A minibinder against Altered inheritance of mitochondria protein 41 from Candida glabrata

Target sequence: NSTIYNNVIGTLKKDLKEAMSTKDALKKTAIKSILSTIKNNEIDAKDKSLLDEYSLHDAFTKMVAQRNDSIKEFIANKRDDLAEKDKQEIEVINKYLKELPVSSAEDLKTKATEYLKQLQESEPNLQLKQLFGKVDWDALTKDWKASQKSIRTTIVSEFKNIFKS

Starting binder sequence: SDDDFDEFDNDDDDDPEEEQRINLEINLYRFLIKVRKAKKLSPEIKKFREDLIRFYLKYGFSIKEIKSFLRRLNRFLRRALR

Computed backbone of the complex, before any changes:
């Protein structure tokens, strides 16, 4: 597990203890749900070295999407009271999501577009296979605050738009 | 143990029983929506989800029954869909 991963879990456990002490039922429920999701992902992980800040970002993003889906269902069943509780939990989850040092998908797309446009100016006939051999993956993961997998996927998508051959 | 987390026992003993029931109801709906969206769901699992929602809405479940059901369903899904 990465240092950032462990620090986020530590913060969550500290915040849970505070929520229990102050009897903040909303934060307690939301944080317990976050910790439970993290533990299930740890149990399901094939390679525990992949448990890092990017895995947390993915997990928190999925938790928010799940709650947006349940809000729609609760409204459809005239349970606006339950929908409101889900909206409040999303606010708690987003606090932790925003604090992760991980670029959003939109930021990553912007960075990839700028990178590829600069590369196109110097090498307009570059092919995707040649590009992957040129990329300094360690530098990009650090500079772009994104996993190599996310960067690769984003570059492939934007390459097709920029290098029309 | 693969079920040591208290996601389905997310309540503190200090919480009012009604709040515990509300939280379990929310988690039940979230879990059933996740099951509905799974690409590998059989027709039997989809029907079971719909029957359970109707049963809960009509007859109500005790907190203990909801917790027991969610644990069994979660274990089943982790093995069947993974």
């Amino acid at each position: 597990n990465s240092t950032i991963y462990n620090n986020v879990i530590g913060t969550l456990k500290k915040d849970l203890k505070e929520a229990m002490s102050t009897k903040d039922a909303l934060k307690k429920t939301a944080i317990k749900s976050i910790l439970s999701t993290i533990k299930n992902n740890e149990i399901d992980a094939k390679d525990k070295s992949l448990l890092d800040e990017y895995s947390l970002h993915d997990a928190f993003t999925k938790m928010v999407a799940q709650r947006n889906d349940s809000i729609k269902e609760f409204i459809a069943n005239k349970r606006d009271d339950l929908a409101e509780k889900d909206k409040q939990e999303i606010e708690v989850i987003n606090k932790y999501l925003k604090e992760l040092p991980v670029s959003s998908a939109e930021d990553l797309k912007t960075k990839a577009t700028e990178y590829l446009k600069q590369l196109q100016e110097s090498e307009p006939n570059l092919q995707l296979k040649q590009l992957f051999g040129k990329v300094d993956w360690d530098a990009l993961t650090k500079d772009w605050k994104a996993s190599q997998k996310s960067i690769r996927t984003t570059i492939v998508s934007e390459f097709k738009n920029i290098f029309k051959s | 143990s693969d079920d040591d987390f208290d996601e389905f026992d997310n309540d503190d003993d200090d919480d009012p029983e009604e709040e515990q029931r509300i939280n379990l109801e929310i988690n039940l709906y979230r879990f059933l929506i996740k099951v509905r969206k799974a690409k590998k769901l059989s027709p039997e699992i989809k029907k079971f989800r719909e029957d359970l929602i109707r049963f809960y809405l009509k007859y109500g479940f005790s907190i203990k029954e909801i917790k027991s059901f969610l644990r069994r369903l979660n274990r089943f899904l982790r093995r069947a869909l993974r």

The site on the target, mitochondrial Altered inheritance of mitochondria protein 41, was mostly helical. It offered nonpolar surface at Ala25 and Leu26 and at Phe74 and Leu82, amid basic residues such as Lys32, Arg67 and Lys85 and acidic ones such as Asp44, Glu73, Asp86 and Glu89. Each variant of the 82-residue binder was compared with the baseline, the best design up to that point. All structures and outcomes were predicted computationally, and none was verified by experiment.

The first variant combined Glu19→Phe and Tyr29→Met in the binder's second helix, and was expected to enhance affinity. The starting design had no reliable placement on the target. Now Phe19 lay against the target's Ala25, Leu26, Thr29 and Lys85, and Met29 against its Ser70, Glu73 and Phe74. Hydrophobic side chains about three turns apart plausibly anchored the helix, although their contributions could not be separated here. This variant became the baseline.

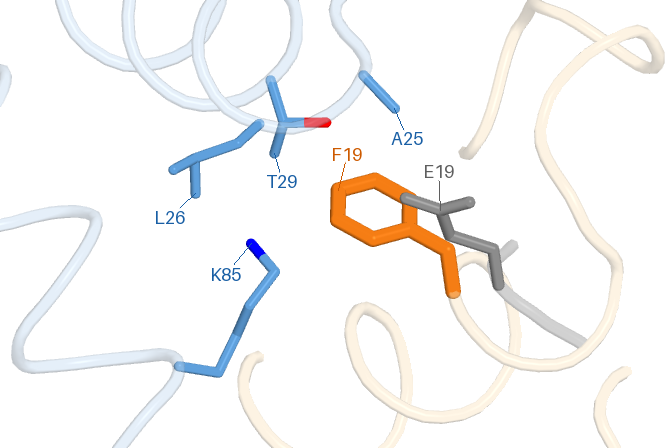
Glu19→Phe beside target Ala25, Leu26, Thr29 and Lys85, with the old side chain gray, the new one orange and target residues blue. Throughout, dashed lines are the polar contacts of just the one model drawn; the text goes by what most predictions agree on, which may be fewer bonds.

Ile22→Asn with Ile26→Leu, in the same helix, was expected to reduce affinity. Both isoleucines had rested on the target's Leu82 and Lys85, with Ile26 also reaching its Phe74, and without them the binder's position became uncertain. A short polar amide might have covered this surface poorly, or leucine's different branching might have spoiled the fit.

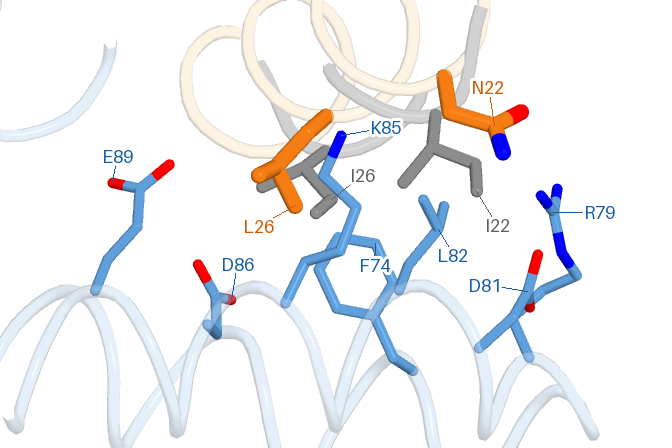
Ile22→Asn and Ile26→Leu, with target residues including Phe74, Leu82 and Lys85.

Pairing Asp11→Leu in the first helix with Met29→Leu slightly reduced predicted affinity. Asp11 had only grazed the target's Lys32, whereas Met29 had lain along its Ser70, Glu73 and Phe74. The variant gave no dependable binding geometry. Branched leucine may have followed that surface less readily than flexible methionine, but the lost charge at position 11 could also have mattered.

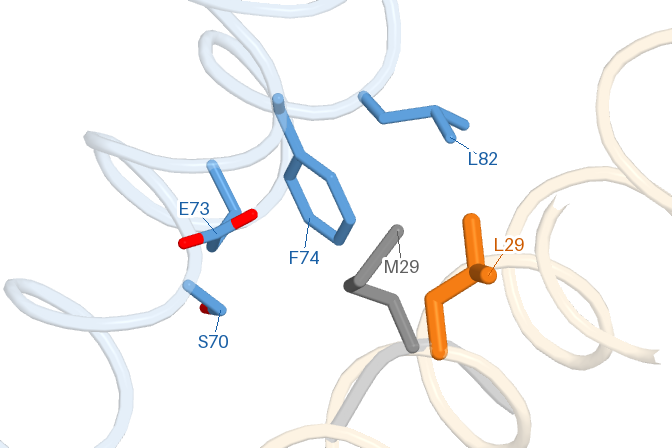
Met29→Leu near target Ser70, Glu73, Phe74 and Leu82.

Phe19→Glu, which restored the starting residue, was expected to reduce affinity. With the ring gone from the target's Ala25, Leu26, Thr29 and Lys85, the binder could no longer be placed reliably. This single replacement showed that Phe19 mattered in its own right, probably by burying nonpolar surface that a carboxylate cannot cover without giving up favorable hydration.

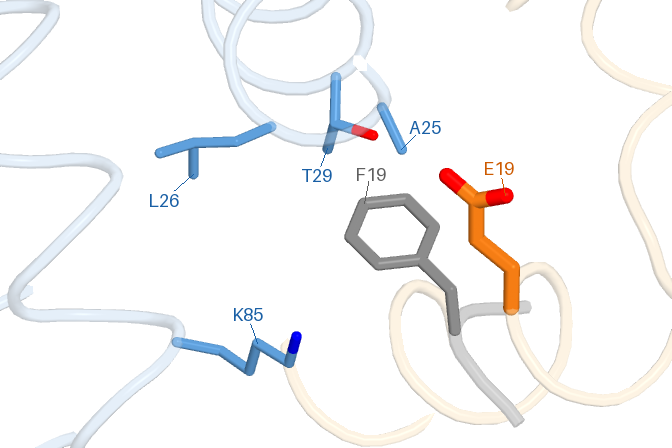
Phe19→Glu beside target Ala25, Leu26, Thr29 and Lys85.

Predicted affinity fell with Arg30→Tyr in the second helix. Arg30 had formed salt bridges with the target's Asp86 and Glu89 while lying against its Arg67, despite their like charges. Tyrosine left the complex without a well-defined arrangement. Pairing with the acids apparently outweighed the nearby repulsion, and a neutral ring could not take over that role.

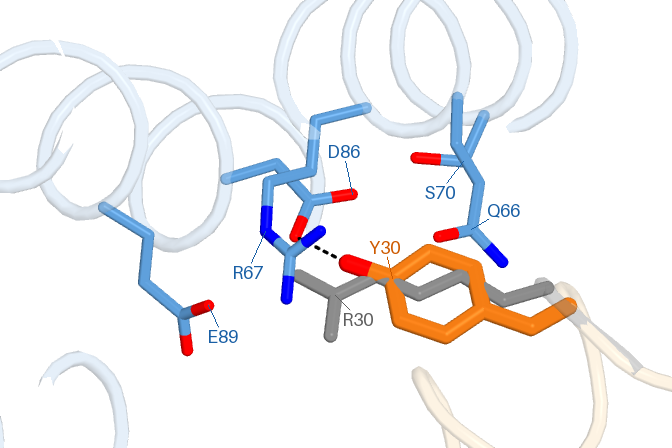
Arg30→Tyr among target Gln66, Arg67, Ser70, Asp86 and Glu89.

Ile22→Glu was expected to enhance affinity slightly. Glutamate preserved isoleucine's packing against the target's Leu82 and Lys85 and added a salt bridge to that lysine. Its methylene groups could serve as nonpolar surface while its tip carried the charge. Repulsion from the target's nearby Asp81 may have limited the benefit. Glu22 was carried forward.

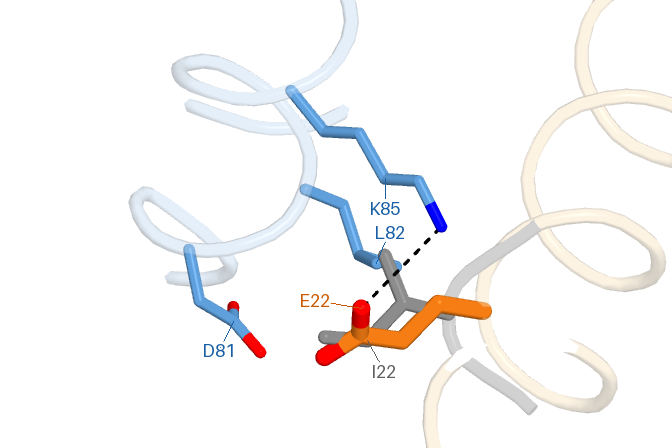
Ile22→Glu next to target Asp81, Leu82 and Lys85.

Arg49→Lys, in the third helix, greatly enhanced predicted affinity and entered the baseline. Neither side chain made lasting contact with the target. Elsewhere, the binder's Arg78 gained a salt bridge to the target's Asp44. An indirect effect on the arrangement of the binder's helices was possible, but the contacts did not explain the size of the gain.

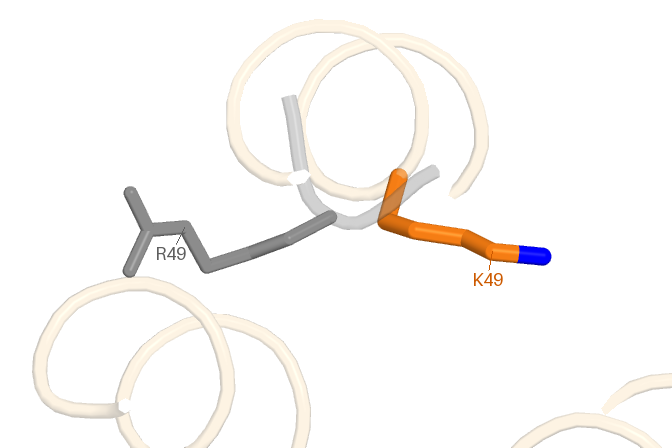
Arg49→Lys, with no target residue close enough to be drawn.

Asn23→Thr, in the second helix, left expected affinity about the same. Asparagine had hydrogen-bonded to the target's Thr29 and Lys85, and the shorter threonine kept only the bond to Lys85. New contacts near the binder's N-terminus, including Asp15 against target Ala25, may have offset this and the loss of the salt bridge from binder Arg78. The baseline was unchanged.

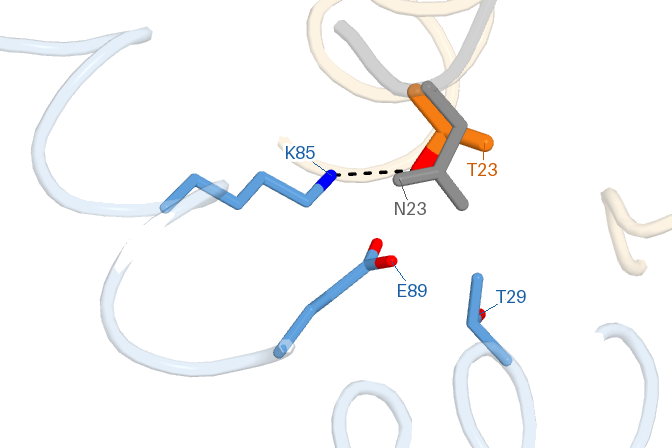
Asn23→Thr near target Thr29, Lys85 and Glu89.

The loop replacement Lys40→Ser made no appreciable difference to predicted affinity and was not kept. Neither residue engaged the target consistently. The binder's Phe5 picked up contacts with target Asn40 and Ile43, and its Glu7 a hydrogen bond to target Thr37, without evident benefit.

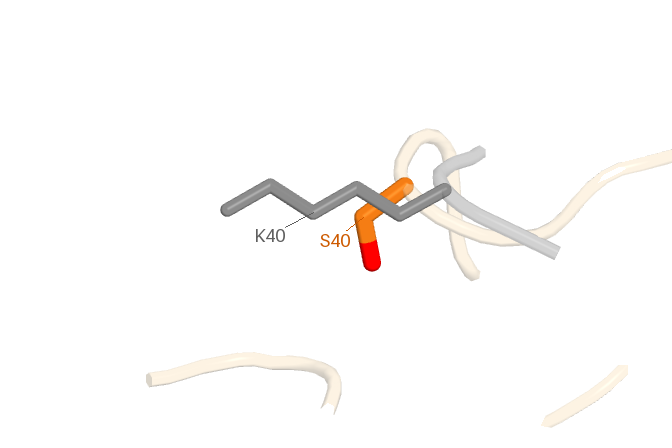
Lys40→Ser, with no target residue within drawing range.

Together, Glu7→Asp in the N-terminal loop and Phe19→Glu were expected to reduce affinity. Position 7 moved from the target's Ser33 and a salt bridge with its Arg67 to a hydrogen bond and packing at its Ser36. Glu19 formed a salt bridge with target Lys85 but gave up the ring's contact with Ala25 and Leu26. The binder shifted, and its Glu22 no longer lay against that lysine. Given the earlier single reversion, losing the ring was the likelier cause.

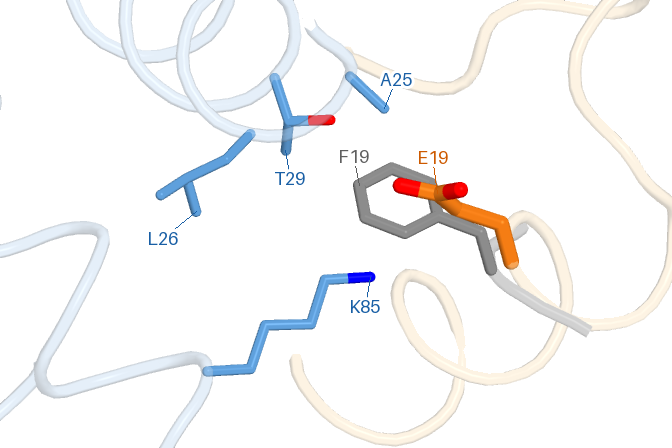
Phe19→Glu with target Ala25, Leu26, Thr29 and Lys85.

When Glu7→Asp was paired instead with Asn10→Asp in the first helix, predicted affinity hardly changed. Position 7 again exchanged its salt bridge to target Arg67 for a hydrogen bond to target Ser36, while position 10 had no persistent partner in either form. This tolerance of Asp7 strengthened the case against Glu19 in the preceding variant. Neither replacement was retained.

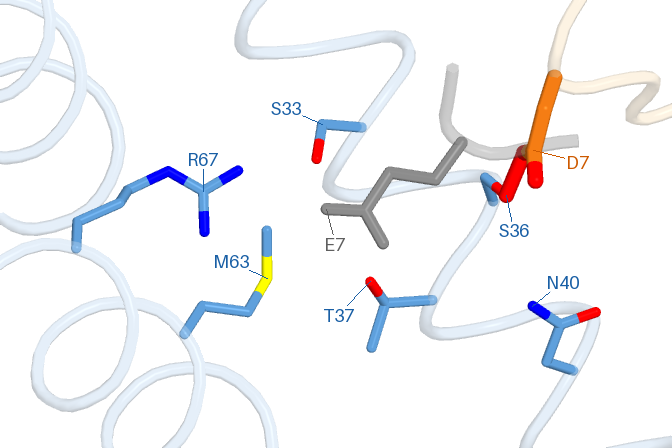
Glu7→Asp, with target residues including Ser33, Ser36 and Arg67.

A reduction in affinity was predicted for Phe19→Glu with Glu25→Leu, both in the second helix. Glu19 again traded nonpolar packing for a salt bridge to target Lys85. Leu25 stayed against the target's Leu82 but could not reproduce glutamate's salt bridge to its Arg79. The binder shifted, losing the hydrogen bond from its Asn23 to target Lys85 and the bridge from its Arg78 to target Asp44. Because Glu19 had been unfavorable alone, the effect of Leu25 remained unresolved.

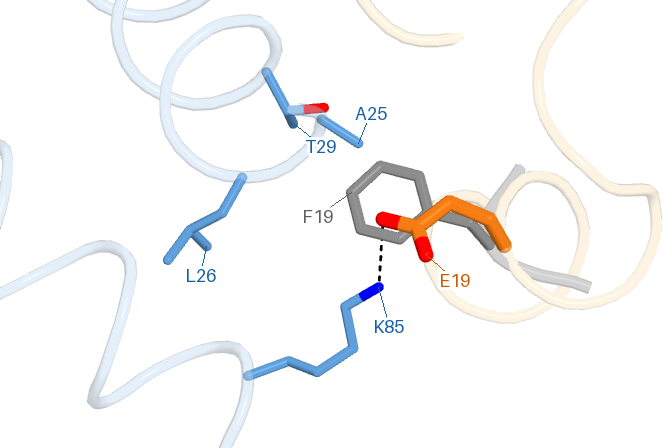
Phe19→Glu shown alongside target Ala25, Leu26, Thr29 and Lys85.

Asn23→Thr combined with Arg54→Asn in the third helix was expected to enhance affinity, and both joined the baseline. Thr23 lacked asparagine's hydrogen bonds and only brushed the target's Thr29, while position 54 had no stable contact before or after. Elsewhere, binder Asp9 gained a salt bridge to target Lys32, and binder Asp15 settled against target Ala25. Since Thr23 alone had been neutral, the gain presumably arose from Asn54 or from the combination, by a route the local contacts did not reveal.

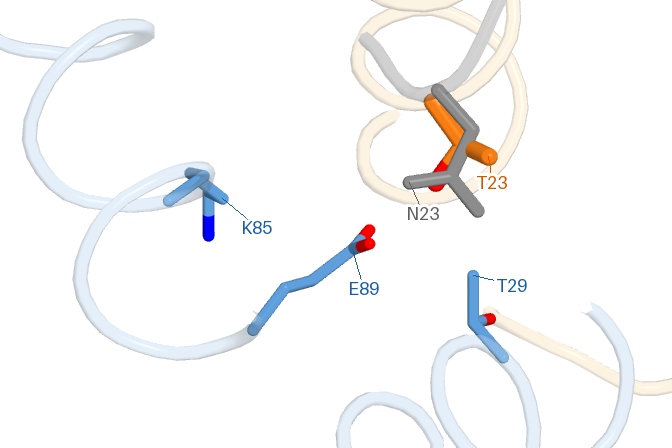
Asn23→Thr beside target Thr29, Lys85 and Glu89.

Phe19→Trp sharply reduced predicted affinity. Phenylalanine had covered the target's Ala25, Leu26 and Thr29. Tryptophan still met Ala25 and Leu26, hydrogen-bonded to Thr29, and added packing and a backbone hydrogen bond at target Lys85. Farther away, however, binder Asp9 and Arg82 lost their salt bridges to target Lys32 and Asp44, respectively. The larger ring may have been accommodated at the expense of the wider interface, as its own contacts gave no sign of a penalty.

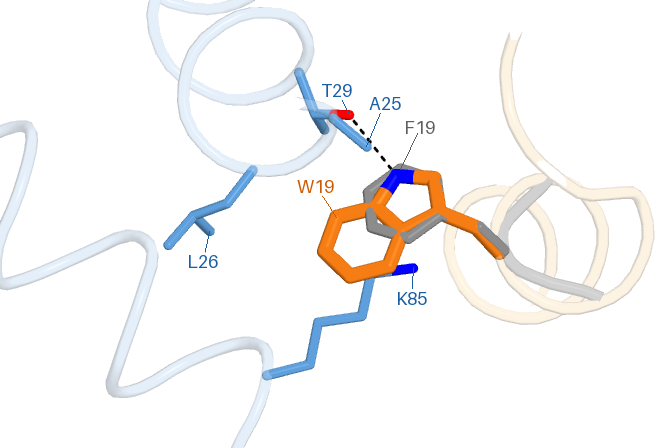
Phe19→Trp near target Ala25, Leu26, Thr29 and Lys85.

With Ile26→Val, affinity was expected to stay roughly level. Valine touched the same target residues, Phe74, Leu82 and Lys85, while salt bridges elsewhere were both gained and lost. It is one carbon smaller than isoleucine but also branches at the beta carbon, which may have preserved the fit. Ile26 stayed in the baseline.

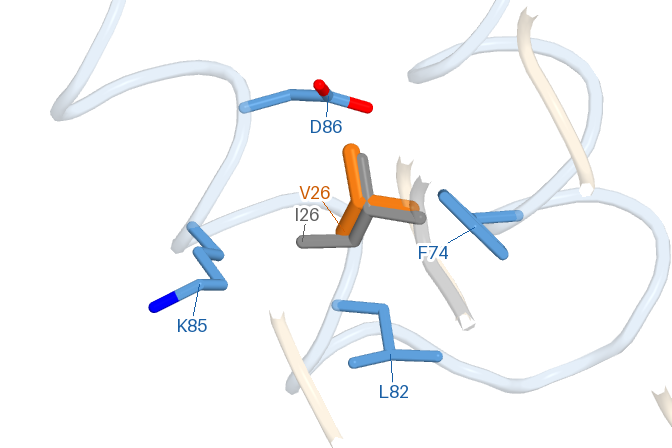
Ile26→Val among target Phe74, Leu82, Lys85 and Asp86.

Phe8→Tyr, in the N-terminal loop, was essentially neutral for predicted affinity and was not adopted. Phenylalanine had no regular partner, whereas tyrosine lay against the target's Leu16, Lys32 and Leu35, with a backbone hydrogen bond to Lys32. Binder Asp2 also gained contacts, but binder Asp9 and Arg82 lost their salt bridges. One set of interactions seemed to have replaced another of similar worth.

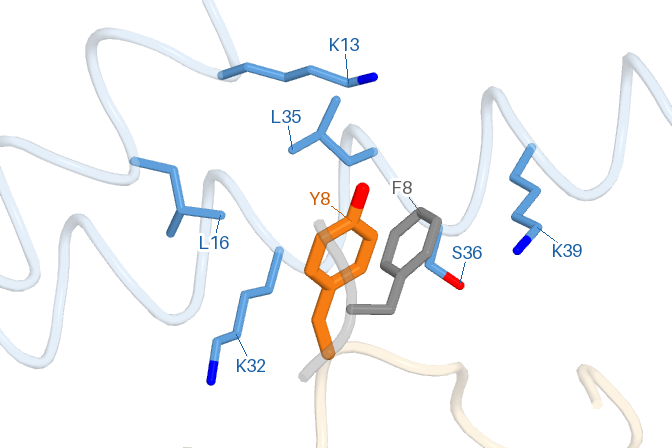
Phe8→Tyr, with target residues including Leu16, Lys32 and Leu35.

Asp9→Glu in the same loop, together with Ile26→Leu, was expected to reduce affinity greatly. Glu9 did not maintain aspartate's salt bridge to target Lys32. Leu26 still met the target's Phe74, Leu82 and Lys85, but binder Asp15 and Arg78 lost contacts elsewhere. The Asp9 bridge had also disappeared in neutral variants, and both variants containing Leu26 had fared poorly, so suspicion fell on leucine's shape. Leu26 was never examined alone, however.

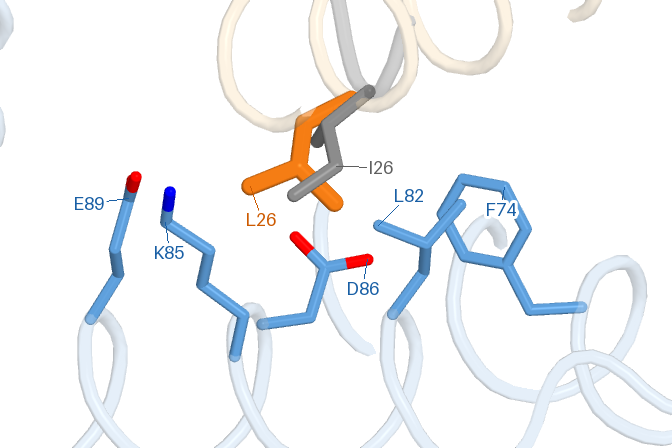
Ile26→Leu near target Phe74, Leu82, Lys85, Asp86 and Glu89.

For Asp11→Leu with Met29→Phe, the predicted loss of affinity was large. Asp11, which in this baseline formed a salt bridge with target Lys32, gave way to a leucine that scarcely reached target Thr29. Phe29 kept contact with the target's Glu73 and Phe74 but met its Asn77 in place of Ser70, and binder Glu25 came away from target Leu82. A rigid ring may have fitted less well than methionine, although both variants that removed Met29 also carried Leu11, leaving the cause ambiguous.

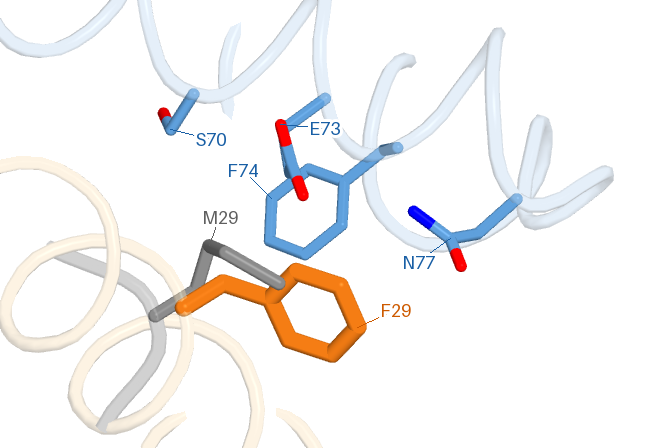
Met29→Phe beside target Ser70, Glu73, Phe74 and Asn77.

Glu22→Asp was expected to reduce affinity markedly. Aspartate retained the packing against target Leu82 and Lys85, the salt bridge to that lysine and the proximity to target Asp81. Yet the binder shifted, its Asp9 parting from target Lys32 and its Arg78 from target Asn40 and Asp44. Holding the same partners with a side chain one methylene shorter may have drawn the helix out of position.

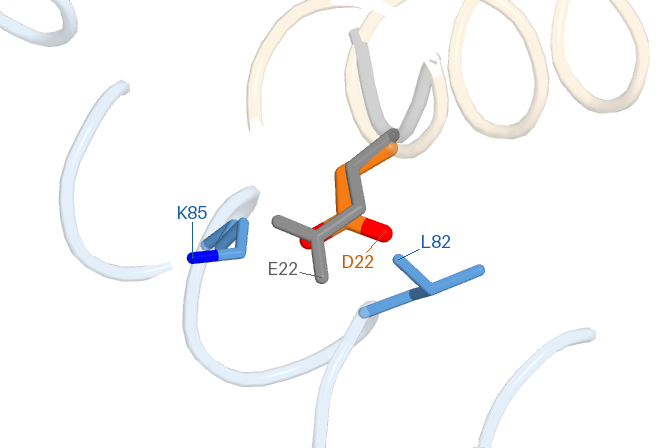
Glu22→Asp next to target Leu82 and Lys85.

The best design overall carried Glu19→Phe, Ile22→Glu, Asn23→Thr, Tyr29→Met, Arg49→Lys and Arg54→Asn. Its interface was modelled with confidence, and its expected affinity was far above that of the starting design.

Final binder sequence: SDDDFDEFDNDDDDDPEEFQRETLEINLMRFLIKVRKAKKLSPEIKKFKEDLINFYLKYGFSIKEIKSFLRRLNRFLRRALR

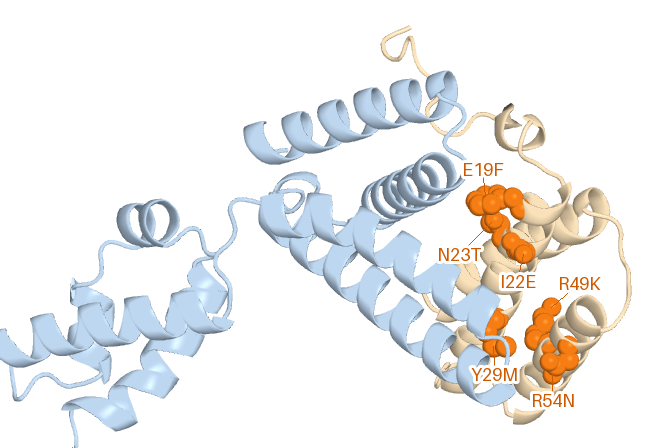
The final complex, with the target pale blue, the binder pale orange and side chains that differ from the start as orange spheres.

The predictions favored a binder whose second helix laid closely fitted side chains along the target. Phenylalanine at position 19 covered the target's Ala25 and Leu26, and a beta-branched isoleucine or valine at 26 met its Phe74 and Leu82. Methionine at 29 lay along the target's Ser70, Glu73 and Phe74, with binder Ile33 extending that surface. Charges needed suitable reach as well as sign: glutamate at 22 for target Lys85, and arginine at 30 for target Asp86 and Glu89.

Around this core, the binder's Asp9, Asp11, Asp15 and Glu25 paired with basic target residues, and its Arg36, Lys37, Arg78 and Arg82 with acidic ones, although extra contacts near the N-terminus were no reliable sign of improvement. Away from the interface, Lys49 was favored, as was Asn54 in company with Thr23, for reasons that remained unclear. The predictions argued against glutamate or tryptophan at 19, aspartate at 22 and tyrosine at 30. Less certainly, because they appeared only in combinations, asparagine at 22, leucine at 11, 26 or 29, and phenylalanine at 29 were also disfavored.